Editing a minibinder against an Lsr2 family protein

The target is an Lsr2 family protein from Corynebacterium: MARREITQYFDDIDGTPLTDDQVTTLRFGVEGSEYVIDLSEDNATRFLDLLAPYVEAAQPAPVARNSRTRAAGGAKRLHSRRIRQWAQEQNLQVSDRGSIPKHIVEAYNQAHPS

The starting binder is: SNFPNVEVFITMEIFRLGKNRWEVVFRGEAYDKDDDSGVPLFFITVTMRAKSEEDVFRRGMKFYRLLVRVFAPLQ

Folding the sequences together gives this model.
Amino acid sequence: MARREITQYFDDIDGTPLTDDQVTTLRFGVEGSEYVIDLSEDNATRFLDLLAPYVEAAQPAPVARNSRTRAAGGAKRLHSRRIRQWAQEQNLQVSDRGSIPKHIVEAYNQAHPS
Amino acid sequence: SNFPNVEVFITMEIFRLGKNRWEVVFRGEAYDKDDDSGVPLFFITVTMRAKSEEDVFRRGMKFYRLLVRVFAPLQ
Repeated sequence: MARREITQYFDDIDGTPLTDDQVTTLRFGVEGSEYVIDLSEDNATRFLDLLAPYVEAAQPAPVARNSRTRAAGGAKRLHSRRIRQWAQEQNLQVSDRGSIPKHIVEAYNQAHPS
Repeated sequence: SNFPNVEVFITMEIFRLGKNRWEVVFRGEAYDKDDDSGVPLFFITVTMRAKSEEDVFRRGMKFYRLLVRVFAPLQ
């Protein structure tokens, strides 16, 4: 007995059904929260077109912060820039962006015990 | 720029998943130069798929230019 699973995509704004090559997936982060949305190419284009002039016109906001202690149990996305700079000084291969390989993070932590 | 302490990175990655299946991932990221946490202030990732290499470049250049419009003012 043969079975196949298919994935049906929809535009999350207007409900239009989309095939695999018609869906455009946007992931974005605002103030530490990450969001994902599936859109038609037209709606994805409209989102970016709409956003661009607001960013161009915007001004930096005053920084408001609340101090907080470290979250329990979680490895933090800490010091990625510092870890990359250290890895480069150690001649370890690391990309300029994206996730830092676990072995590099572990090597950094061993060299910089808390 | 109006954001002197912000650093921007825009990338496009193209993956061939199969004979007629391509995936393209665009990423725009804005970082605070003084924050070494590695967490971007703002980012957008756009993922699309196409059946031909021609569509990859045609549609990819459109999204790439849109991300430039969004992120370049921050630099």

All structures and binding effects here are model predictions, so experiments might show something different.

Round 1. The thing to know about phenylalanine in place of the binder's Leu66 is that it is predicted to weaken the interaction. From the binder's helix, leucine rests against the target's Thr45, Leu48 and Asp49, whereas phenylalanine keeps only Leu48. The binder shifts, picking up contacts with the target's Glu31 and Glu56 but losing others with Pro60, Leu48 and Asp21. The rigid ring probably fits poorly between the two helices.

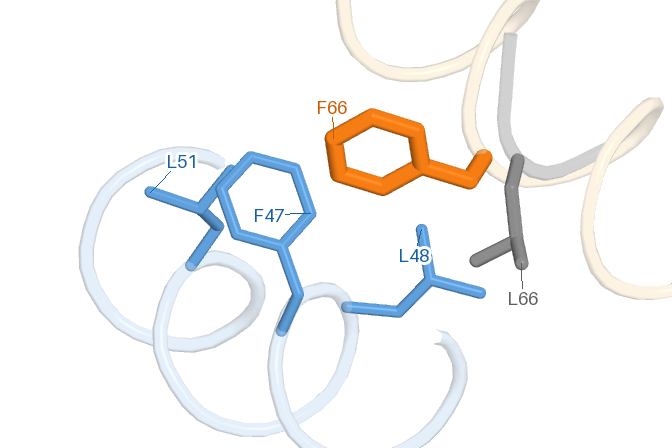
Phenylalanine in place of Leu66 near the target's Phe47, Leu48 and Leu51, with the old binder laid onto the new pose (old side chain gray, new one orange, target residues blue). These views use one predicted model apiece and draw its polar contacts as dashes; the discussion ignores those that don't recur across predictions.

Round 2. With arginine in place of the binder's Thr47, predicted binding appears unaffected, and threonine stays. This position on the third strand makes a backbone hydrogen bond with the target's Thr25. Arginine keeps it and adds side-chain contact with Thr25, while the pose shifts and the binder's Arg49 loses its hydrogen bond to the backbone of the target's Asp20. Strand pairing runs through the main chain, which may explain the tolerance.

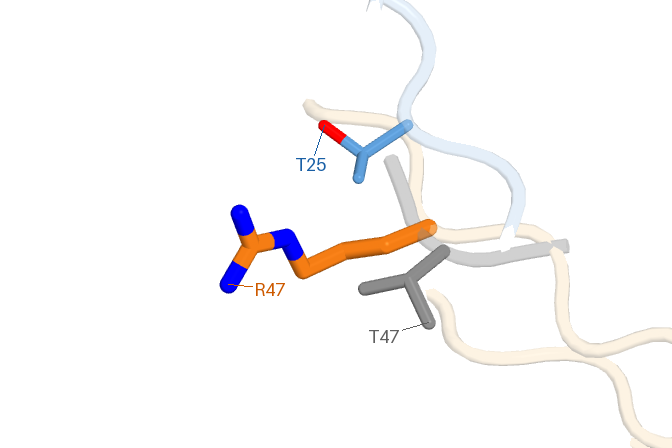
Arginine in place of Thr47, with the target's Thr25.

Round 3. In terms of predicted binding, glutamate in place of the binder's Lys33 leaves it far inferior to the starting design. This loop lysine has no steady contact with the target, yet with glutamate the binder cannot be placed reliably. Reversing the charge might disturb a loop that already carries several aspartates, but the contacts offer no explanation.

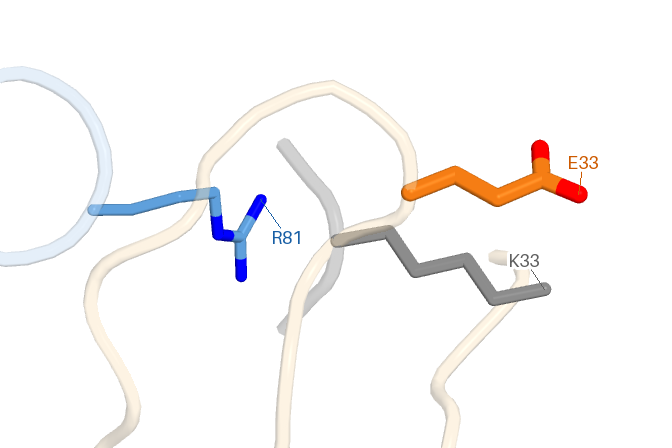
Glutamate in place of Lys33, laid onto the earlier design's pose, with the target's Arg81.

Round 4. The main point about isoleucine in place of the binder's Leu74 is that it weakens the modelled interaction. Both residues touch the target's Val55 from the end of the binder's helix, but the pose shifts. Isoleucine branches closer to the backbone and is less comfortable in a helix, so shape may matter here even when size and greasiness are unchanged.

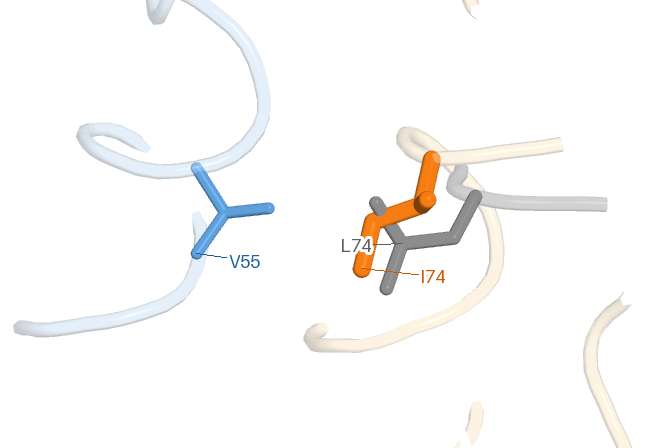
Isoleucine in place of Leu74, with the target's Val55.

Round 5. In the presence of isoleucine in place of the binder's Thr45, predicted binding appears enhanced, and this becomes the best design so far. The backbone hydrogen bond from the third strand to the target's Arg27 survives, and with a shift in pose the new side chain also leans against that arginine. Isoleucine keeps the branching that suits a strand while replacing a hydroxyl with hydrocarbon, plausibly a better match for the nonpolar stem of Arg27.

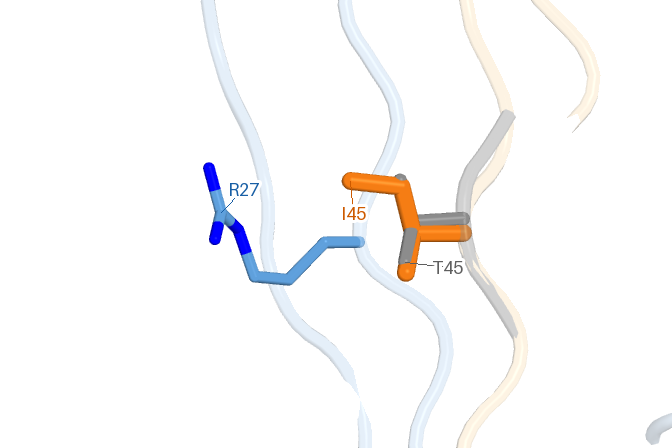
Isoleucine in place of Thr45, with the target's Arg27.

Round 6. As far as predicted binding goes, glutamine in place of the binder's Phe43 is inferior to the best design so far. The ring, also on the third strand, lies across the target's Arg27, Phe28, Gly29 and Glu34. Glutamine retains the backbone hydrogen bond to Gly29 and forms a hydrogen bond with Glu34, but gives up the packing. An exposed polar bond is probably poor payment for that broad, flat contact.

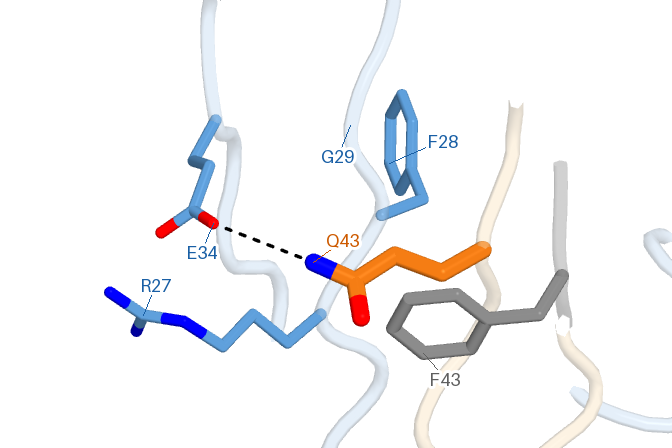
Glutamine in place of Phe43, with the target's Arg27, Phe28, Gly29 and Glu34.

Round 7. The thing to know about glutamate in place of the binder's Asp35 is that it leaves the predicted interaction about the same, so it is not kept. The loop aspartate only grazes the target's Arg77, while the longer glutamate settles against it and forms a salt bridge. The binder's Asp36 also gains a hydrogen bond with the target's Ser80. Such pairings may give back little after the cost of shedding water and ordering a loop.

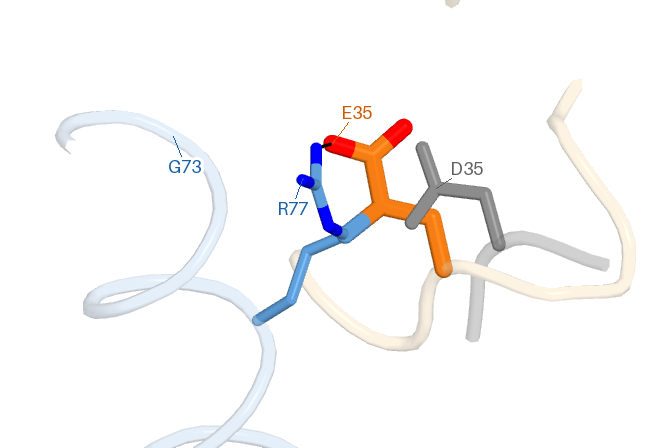
Glutamate in place of Asp35, with the target's Gly73 and Arg77.

Round 8. With tyrosine in place of the binder's Arg49, modelled binding appears diminished. From the end of the third strand, arginine lies against the target's Asp20, forms a salt bridge with it and hydrogen bonds to its backbone. Tyrosine merely brushes Asp20, Asp21 and Val23, and the binder's Arg59 loses its hydrogen bond to the Asp21 backbone. This acidic target loop seems to favor a long, positive side chain.

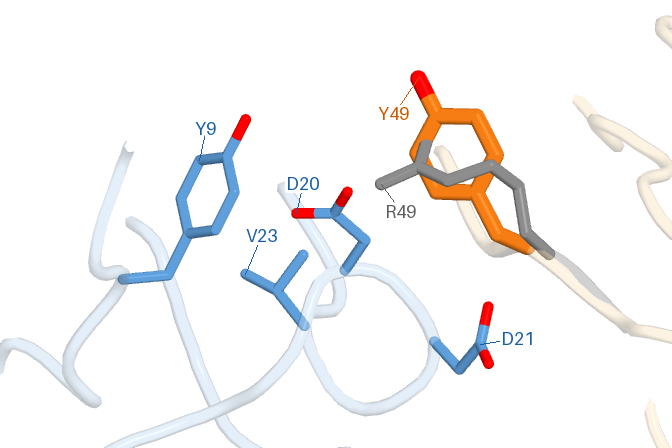
Tyrosine in place of Arg49, with the target's Tyr9, Asp20, Asp21 and Val23.

Round 9. In terms of predicted binding, glycine in place of the binder's Arg69 is on par with the best design so far, and arginine stays. The helix loses a salt bridge to the target's Asp49 and most of its contact with Ala52. Elsewhere, the binder's Asn2 gains a hydrogen bond to the target's Ala58 backbone, and its Arg49 loses the one to Asp20. The salt bridge at position 69 apparently contributes little.

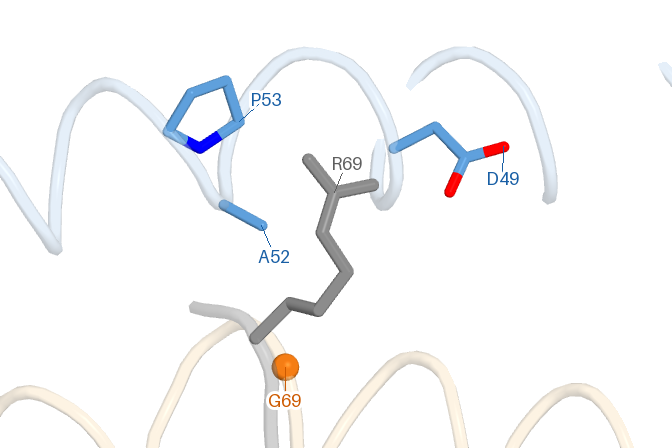
Glycine in place of Arg69, with the target's Asp49, Ala52 and Pro53.

Round 10. What to know about phenylalanine in place of the binder's Val70 is that it is predicted to weaken the interaction greatly. Valine nestles against Leu51 and Ala52 of the target's helix, and phenylalanine keeps only Leu51. Along the binder's helix, Leu66 lets go of the target's Asp49 and Arg69 of Ala52, though Pro73 gains Val55. The likely reading is that a large ring wedges apart two closely fitted helices.

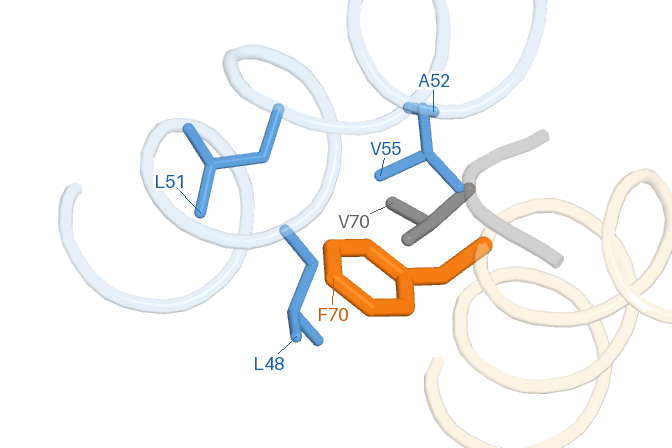
Phenylalanine in place of Val70, with the target's Leu48, Leu51, Ala52 and Val55.

Round 11. In the presence of serine in place of the binder's Gly38, predicted binding appears sharply diminished. The loop glycine makes no steady target contact, but the serine variant has no dependable bound position. Glycine allows backbone angles that other residues resist, so the loop's shape may depend on it, although the contacts cannot confirm this.

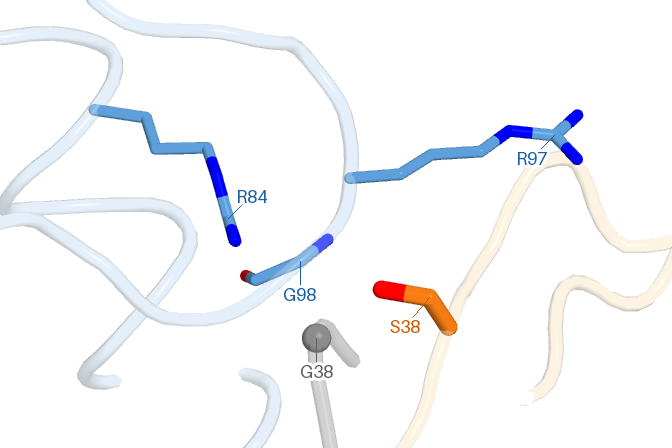
Serine in place of Gly38, laid onto the earlier design's pose, with the target's Arg84, Arg97 and Gly98.

Round 12. For binding the target, phenylalanine in place of the binder's Leu41 is predicted to be level with the best design so far, and it is not carried forward. Leucine, early in the third strand, only skims the target's Gly29 and Glu31, and phenylalanine does the same while also skimming Val30. The position seems too peripheral for extra bulk to help or hurt.

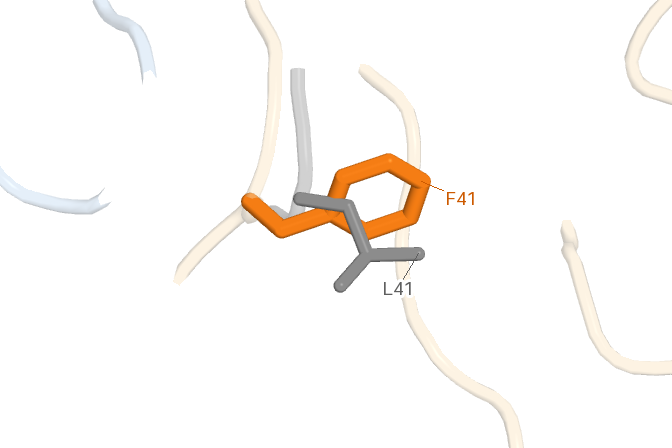
Phenylalanine in place of Leu41, with no target residue close enough to be drawn.

Round 13. The thing to know about glutamate in place of the binder's Phe63 is that the predicted interaction hardly changes, so phenylalanine stays. From the helix, the ring contacts the target's Thr24, Glu41, Ala44 and Leu48. Glutamate instead touches and hydrogen bonds to the target's Thr45, but brings its negative charge near Glu41, which loses its salt bridge with the binder's Lys62. The new bond may compensate in part, but the contacts do not really explain why so drastic a swap is tolerated.

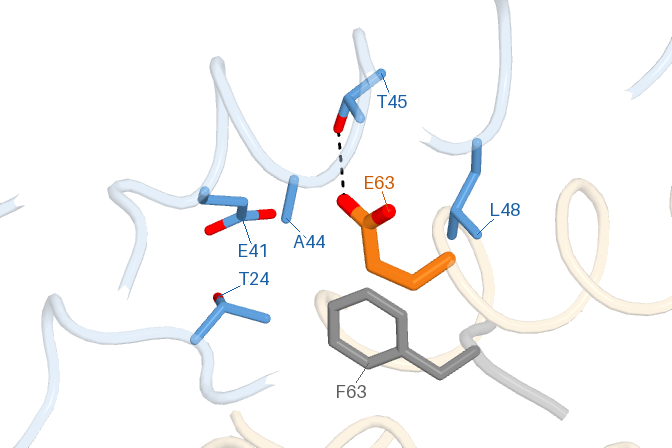
Glutamate in place of Phe63, with the target's Thr24, Glu41, Ala44, Thr45 and Leu48.

Round 14. With valine in place of the binder's Phe26, predicted binding appears enhanced, and this becomes the best design so far. Neither residue steadily touches the target from this spot on the second strand. Elsewhere, the binder's Asn2 gains a hydrogen bond to the target's Ala58 backbone, its Met48 reaches Thr24, and its Lys62 moves its packing from the target's Glu41 to Thr45, while some contact with Asp20 and Asp49 is lost. The effect is presumably indirect, perhaps because a smaller side chain lets the binder's sheet and helix settle differently.

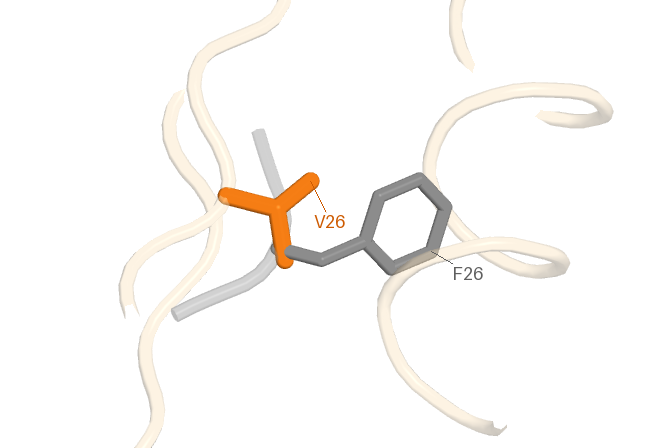
Valine in place of Phe26, with no target residue close enough to be drawn.

Round 15. In terms of predicted binding, arginine in place of the binder's Pro73 is inferior to the best design so far. Proline, near the end of the helix, sits against the target's Val55 and Glu56. Arginine keeps only Glu56, without forming a salt bridge, and the binder's Asn2 loses its hydrogen bond to the target's Ala58. The compact ring probably fits here better than a long, flexible chain.

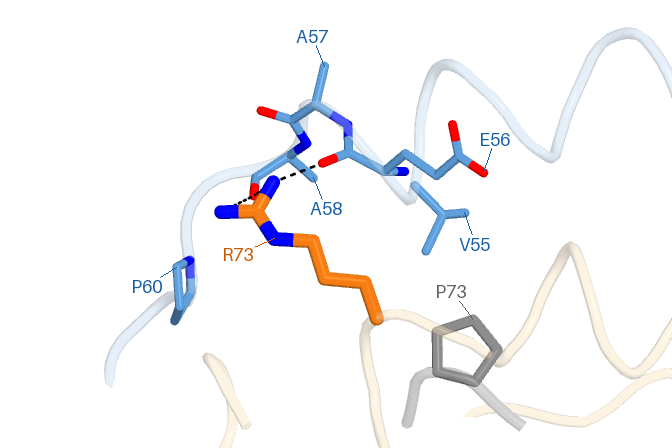
Arginine in place of Pro73, with the target's Val55, Glu56, Ala57, Ala58 and Pro60.

Round 16. The point about lysine in place of the binder's Arg69 is that it leaves the modelled interaction essentially alone, and arginine stays. Both form a salt bridge with the target's Asp49. Since glycine also makes little difference here, the position looks permissive, with no real need for a positive charge.

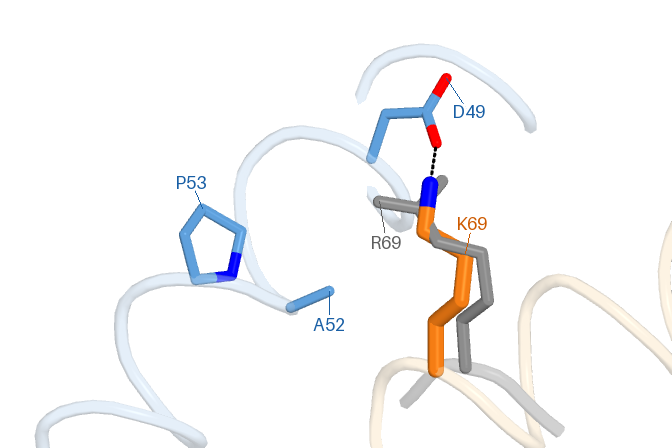
Lysine in place of Arg69, with the target's Asp49, Ala52 and Pro53.

The overall best design carries isoleucine in place of Thr45 and valine in place of Phe26. It is predicted to bind far better than the starting design, with a confidently modelled interface: SNFPNVEVFITMEIFRLGKNRWEVVVRGEAYDKDDDSGVPLFFIIVTMRAKSEEDVFRRGMKFYRLLVRVFAPLQ

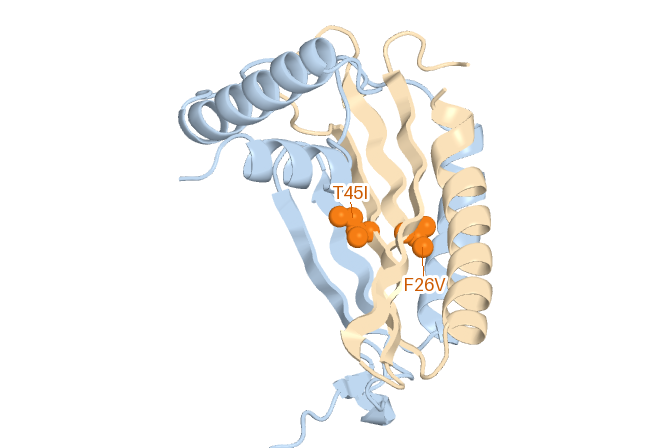
The whole final complex, with the target pale blue, the binder pale orange and the side chains that differ from the start as orange spheres.

So what does this target want? The predictions favor a binder strand that pairs with the target's Thr25, Arg27 and Gly29 through the backbone at binder positions 47, 45 and 43. Along that strand, they prefer an aromatic ring at 43, isoleucine over threonine at 45 (though its side-chain contact with Arg27 does not persist in the final model), and arginine at 49 facing the target's acidic loop.

Against the target's helix, from Leu48 to Val55, they favor closely fitting nonpolar residues on the binder: leucine at 66 and 74, valine at 70 and proline at 73. Avoid phenylalanine at 66 and especially 70, arginine at 73 and isoleucine at 74. Binder positions 35, 41, 47, 63 and 69 tolerate the edits tried, and an added salt bridge alone brings no predicted gain. Residues without steady target contacts matter too: the predictions favor valine over phenylalanine at binder position 26, and keeping the loop's Lys33 and Gly38.